A binder for this bacterial DUF1778 domain-containing protein faced a problem of mixed chemistry. The site combined aromatic and aliphatic side chains, which favor burial, with acidic and basic ones, which need water or a polar partner.

Target sequence: MAETVNFTGSVDRDLLKRAKILAAKSDTSINALFNAELRYLVETFEAAEAGGNQNFRTLLDFSLGRIDDRLAMKTLGIDSDEDLFLLMAQAHLPMPRLPESSTRRMVDDLNALRS

Starting binder, a helical miniprotein of 93 residues: MSPNERRLFRAARRAVRSGRSDDPRLLRRIARLAAQFPESAMGRIERIFERAPDDDDRFDDLVRFARDEGTGRGFYFHEILLKLHREYARRRR

Predicted structure:
Amino acid sequence: MAETVNFTGSVDRDLLKRAKILAAKSDTSINALFNAELRYLVETFEAAEAGGNQNFRTLLDFSLGRIDDRLAMKTLGIDSDEDLFLLMAQAHLPMPRLPESSTRRMVDDLNALRS
Amino acid sequence: MSPNERRLFRAARRAVRSGRSDDPRLLRRIARLAAQFPESAMGRIERIFERAPDDDDRFDDLVRFARDEGTGRGFYFHEILLKLHREYARRRR
Repeated sequence: MAETVNFTGSVDRDLLKRAKILAAKSDTSINALFNAELRYLVETFEAAEAGGNQNFRTLLDFSLGRIDDRLAMKTLGIDSDEDLFLLMAQAHLPMPRLPESSTRRMVDDLNALRS
Repeated sequence: MSPNERRLFRAARRAVRSGRSDDPRLLRRIARLAAQFPESAMGRIERIFERAPDDDDRFDDLVRFARDEGTGRGFYFHEILLKLHREYARRRR
């Protein structure tokens, strides 16, 4: 058994309740389930970073909204928004929800409706 | 090739064979992108690919799907669809 330590965090109450029920149904503990999922997450990111080098860093920055799609594509050396879309999916990274251009377009549409 | 991608390629091929699409390469490009949505969305997307009367209606239906998603992936798919639809229209002039 690997050495374990305690940590303190906050978890959504309903999510934790549901997770405890699932652990019981699966004949395991919430600690075992949590450690297995955390290990999977960490190992997945480490494998992607090790194999993806700087490309994964760029995709992560785009996912977090730190850079926009144009800068991401330039840094990756691609010229296709389709390729960016596919690379993000392959890296298991969520697309940013409201890029600056989208927010500006939405405001412009609302202003047009007022006139 | 993922199971979602294989499923949508099949639906796209059926649309072409039935005369409901005249641009098989464009439809395959769209299918690769659409395959990145969860399996729960594949039924709706497959029906759009196969049952739309033509590619213009298919674009309209896919745009509606992308908006209904309400996610960043849906938003970017919507933006790519609009660009591809304009490209399609220009090639046919």

All structures and outcomes here were predicted, and none was measured. In the starting model, binder helices 2 and 5 met around target F85, with salt bridges at the edges. This design served as the current lead until a variant outranked it.

## Trial 1: Q36M/F37V/Y76N

Q36M/F37V/Y76N was predicted to bind far worse. Binder Q36 in helix 2, F37 in the following loop and Y76 in helix 5 had all rested against target F85. The variant could not be placed reliably, and the three effects could not be separated.

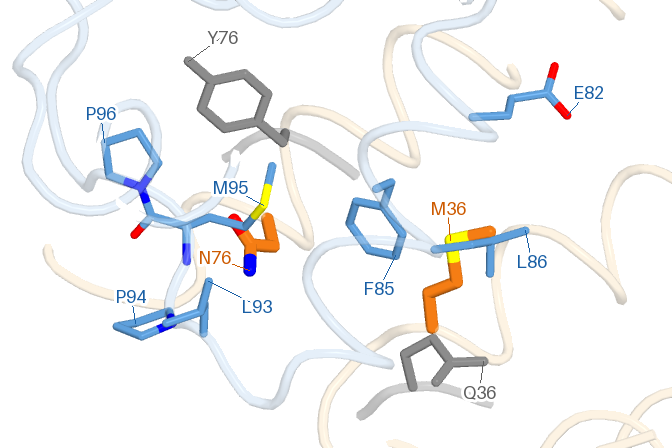
Y76N and Q36M are overlaid on the earlier pose near target F85 and M95, with old side chains gray, new ones orange and target residues blue. Here and below, any dashes link polar atoms that lie close in one sampled model; the discussion ignores those that don't recur across predictions.

## Trial 2: H85R

H85R left predicted affinity about unchanged and was not kept. Neither side chain at this helix 5 position held a steady contact. The pose shifted: binder K83 gained a salt bridge to target E82, while binder F75 and E79 lost target S102 and R105, respectively. These changes may have offset one another.

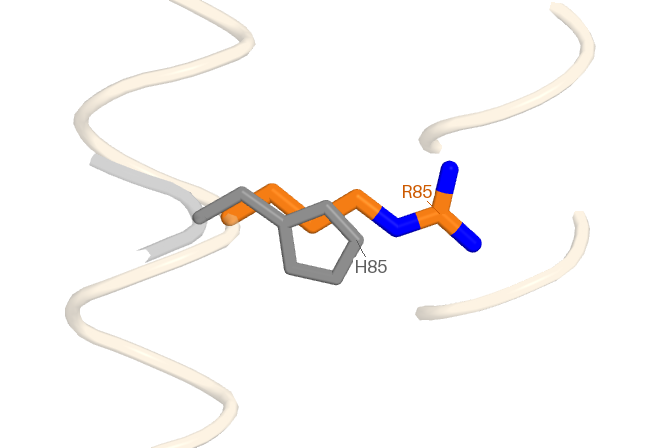
H85R is shown, with no target residue near enough to draw.

## Trial 3: Y76I

Y76I greatly weakened the modelled interaction, leaving no dependable pose. The tyrosine had reached from helix 5 to target F62, D69, F85, M95 and P96. Isoleucine is hydrophobic but shorter, and probably could not span a surface that suited a flat ring.

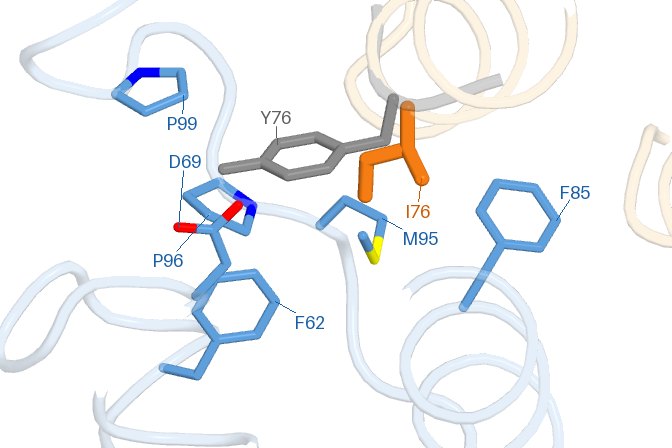
Y76I is overlaid on the earlier pose among target F62, F85 and P96.

## Trial 4: I80K

With I80K, predicted affinity was much lower and the binder's placement uncertain. Binder I80, in helix 5, had lain against target D81, E82 and F85. Despite the two acids, this spot appeared to need nonpolar packing, perhaps because a lysine would have been partly buried.

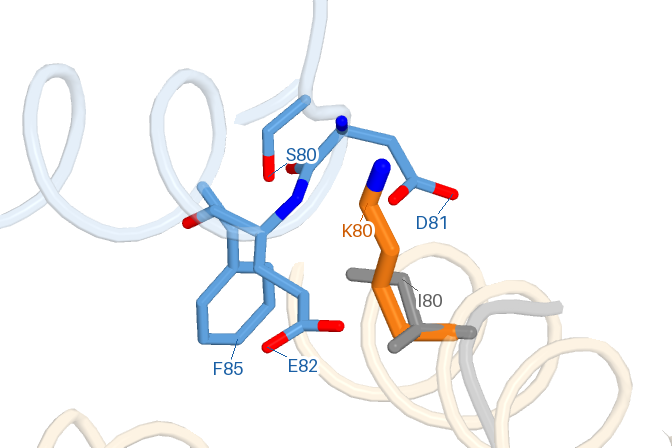
I80K is overlaid on the earlier pose beside target D81, E82 and F85.

## Trial 5: Q36R

Q36R ranked far lower and gave no credible complex. The helix 2 glutamine had fitted against target F85, L86 and A89. Arginine plausibly brought too much length and charge to this nonpolar patch.

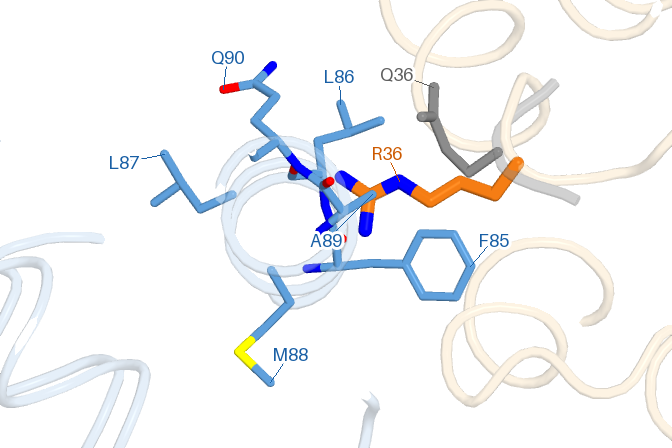
Q36R is overlaid on the earlier pose by target F85, L86 and A89.

## Trial 6: R51T/H78L

R51T/H78L was predicted to diminish binding. Binder position 51, in helix 3, had no steady contact before or after. In helix 5, L78 reached target M106 where histidine had lacked a partner, but binder F75 left target S102. These contacts did not clearly explain the decline.

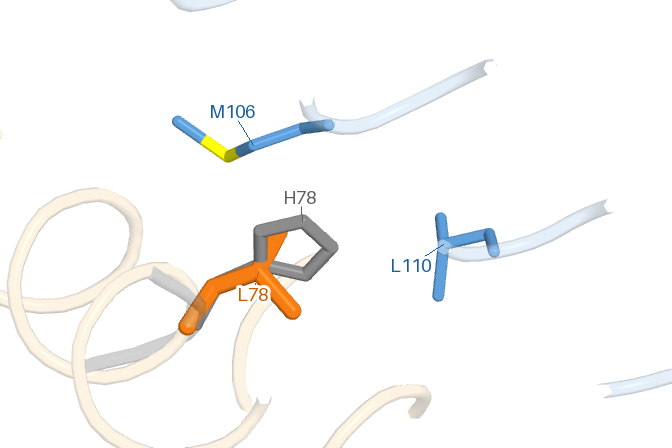
H78L appears near target M106 and L110, with the old binder laid onto the new pose.

## Trial 7: Y76V

Y76V was predicted to bind much worse, with no reliable pose. Valine, smaller even than isoleucine, presumably left much of the tyrosine's space between target F62, F85 and P96 empty.

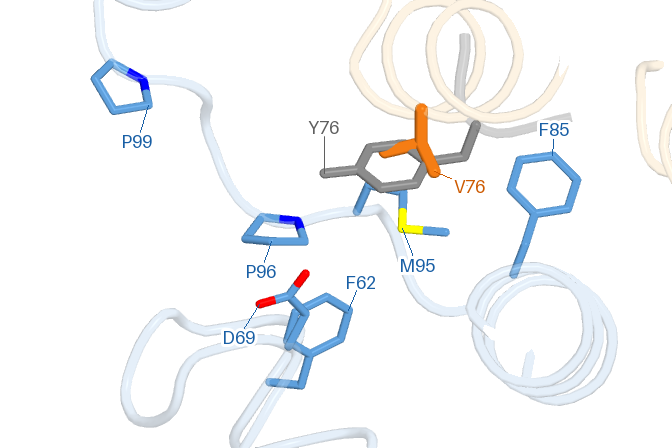
Y76V is shown with target F62, F85 and P96.

## Trial 8: G72Y/R73M/I80F

G72Y/R73M/I80F made the modelled interaction far weaker. In helix 5, binder G72 had grazed target M95 and P96, while R73 and I80 had both met target F85. The new rings may have crowded the interface, but the complex was too uncertain to tell, and no edit was tested alone.

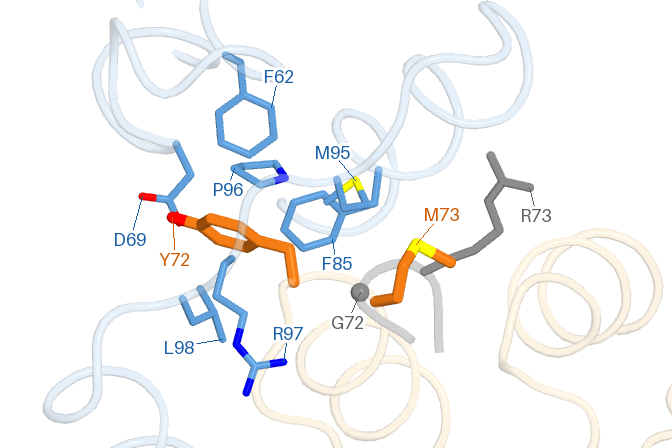
G72Y and R73M are shown near target F85, M95 and P96.

## Trial 9: H78L/E79K

H78L/E79K was predicted to boost binding, and the variant became the current lead. Reversing the charge at binder position 79, in helix 5, exchanged a salt bridge with target R105 for one with target D69. Binder L78 and L82 both gained contact with target M106, a good nonpolar match for leucine. H78L had also been part of the lower-ranked trial 6, so its companion edit evidently mattered, though its own contribution remained unknown.

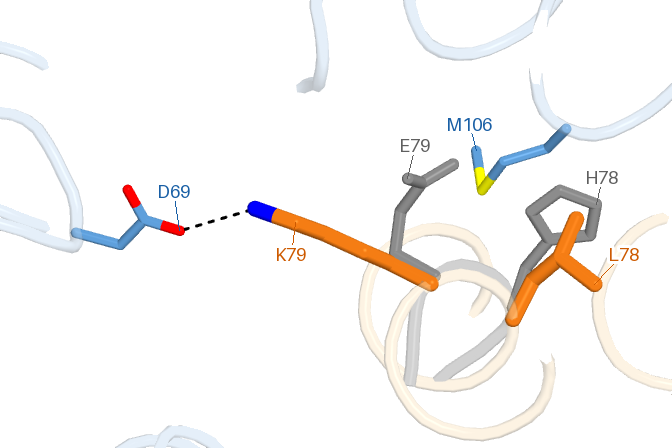
E79K and H78L appear with target D69 and M106, with the old binder laid onto the new pose.

## Trial 10: R29D/F75V

R29D/F75V ranked far below the current lead and lacked a trustworthy pose. Binder R29, in helix 2, had paired with target E82, which aspartate would tend to repel. Binder F75, in helix 5, had covered target L98, T103 and M106, a wide span for valine. Either loss could have been responsible.

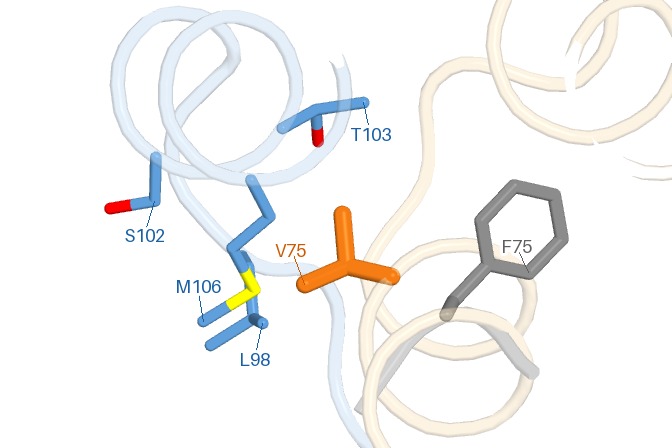
F75V is shown beside target L98, T103 and M106.

## Trial 11: K79R/K83R

Predicted affinity was higher with K79R/K83R, and both helix 5 edits were carried forward. Binder R79 kept the bridge to target D69 and also leaned on target M106. Binder R83 paired with target D81 and E82, where lysine had reached only D81, possibly because arginine's broad charged group can serve neighboring acids. Binder V63 also gained contact with target V107.

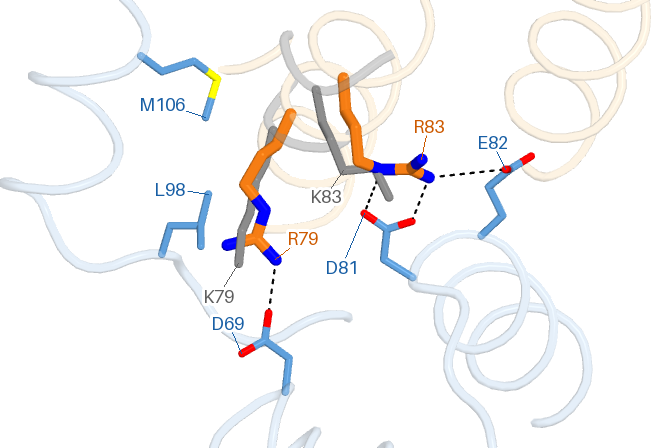
K79R and K83R are shown with target D69, D81, E82 and M106.

## Trial 12: R29Y/T71I/Y76L

R29Y/T71I/Y76L sharply lowered predicted affinity and left the pose unresolved. It removed the binder charge facing target E82, altered a loop residue touching target P94 and took the ring from binder position 76. The earlier single edits made the lost tyrosine a likely contributor, although leucine was not tested alone.

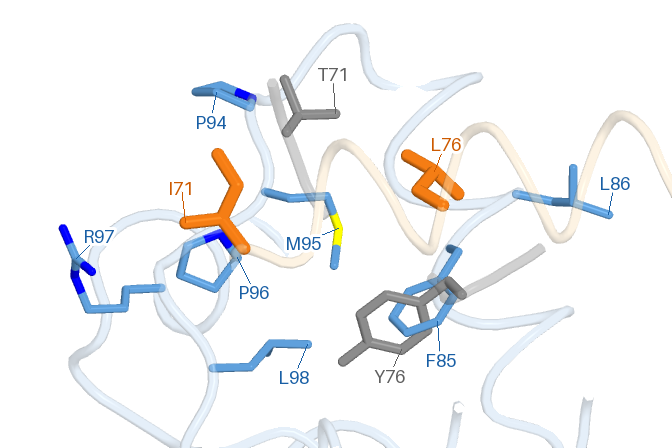
Y76L and T71I are shown near target F85, P94 and P96.

## Trial 13: F75D/R79K/H85R

F75D/R79K/H85R was predicted to bind better and became the current lead. Binder F75 had touched target T103 and M106. Aspartate instead formed a salt bridge with target R97 and a hydrogen bond to the target L98 backbone, while lying against L98 and T103. Such partners could repay the cost of taking a carboxylate out of water.

Binder K79 retained target D69 and M106, binder R85 now reached target L110 and R114, and binder L78 added target T103. Meanwhile, binder D56, F59 and G72 lost contacts with target R114, L110 and M95, respectively. H85R had been neutral in the starting design, but here no single edit could be credited.

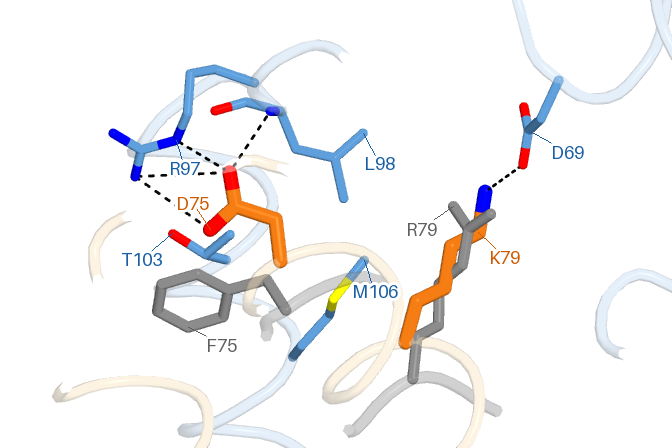
F75D and R79K are shown with target D69, R97, L98 and M106.

## Trial 14: G70Y/D75G

The modelled interaction got weaker with G70Y/D75G. Binder loop residue G70 had hydrogen-bonded through its backbone to target R97, whereas tyrosine only brushed target R18. Glycine at binder position 75 gave up the aspartate's salt bridge and hydrogen bond, and scarcely reached target L98 and M106. Binder F37 and L78 also lost target F85 and T103, respectively. Both edits thus removed links to target R97, a plausible cause of the decline.

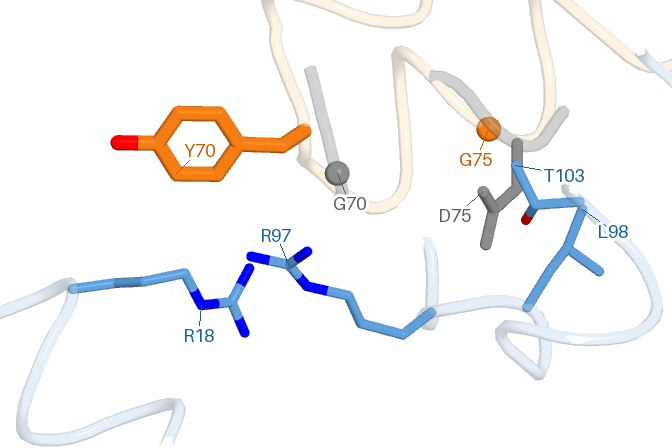
D75G and G70Y are shown with target R18, R97 and L98.

## Trial 15: R67P/K79G

R67P/K79G ranked far lower, and no convincing complex emerged. Binder R67, in helix 4, had touched target V107, and binder K79 had engaged target D69 and M106. Proline and glycine both tend to destabilize helices, so the damage may have extended to the fold.

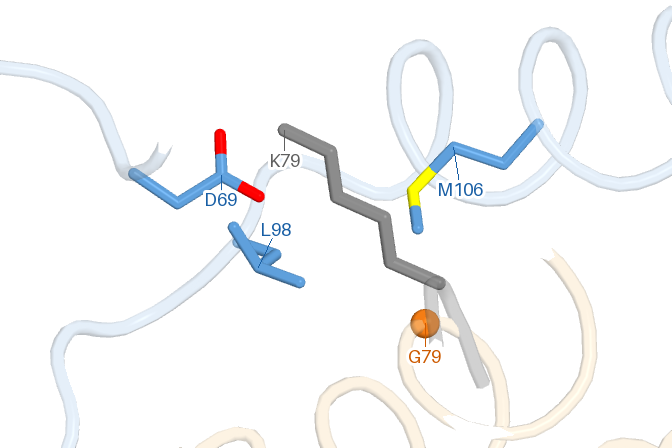
K79G is shown beside target D69, L98 and M106.

## Trial 16: K79A

K79A raised predicted affinity and was kept. Alanine preserved the contact with target M106 but gave up the salt bridge to target D69, which was therefore dispensable in this background. The contacts alone did not explain the gain. Alanine may have steadied helix 5 or avoided the cost of immobilizing a long, charged side chain.

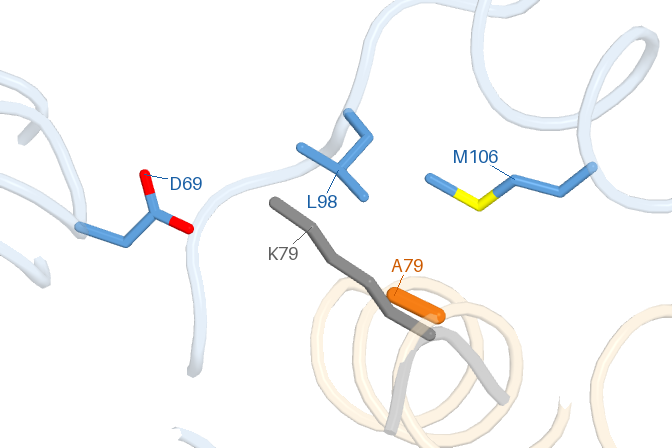
K79A is shown beside target D69, L98 and M106.

## The resulting design

The trial 16 variant was the best overall and ranked far higher than the start, from which it differed by F75D/H78L/E79A/K83R/H85R.

Final sequence: MSPNERRLFRAARRAVRSGRSDDPRLLRRIARLAAQFPESAMGRIERIFERAPDDDDRFDDLVRFARDEGTGRGDYFLAILLRLRREYARRRR

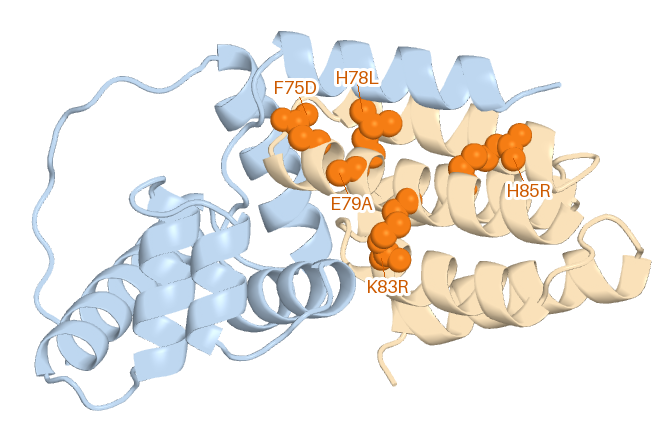
The final complex is shown with the target pale blue, the binder pale orange and side chains that differ from the start as orange spheres.

The predictions favored a closely fitted center around target F85, with binder tyrosine at 76, isoleucine at 80 and neutral glutamine at 36, accompanied by L33, F37, R73 and F77. Along the target helix bearing M106, the best design offered nonpolar L78 and L82 and a small alanine at 79. Its charges met complementary partners: binder D75 with target R97, and binder R29 and R83 with the target's acidic D81 and E82 patch. Support for D75, L78, R83 and R85 came only from combined edits.

The clearest things to avoid in the binder were isoleucine or valine at 76, lysine at 80 and arginine at 36. Combined edits also cautioned, less decisively, against losing R29, adding bulk at glycines 70 and 72, and putting proline or glycine into the contact helices.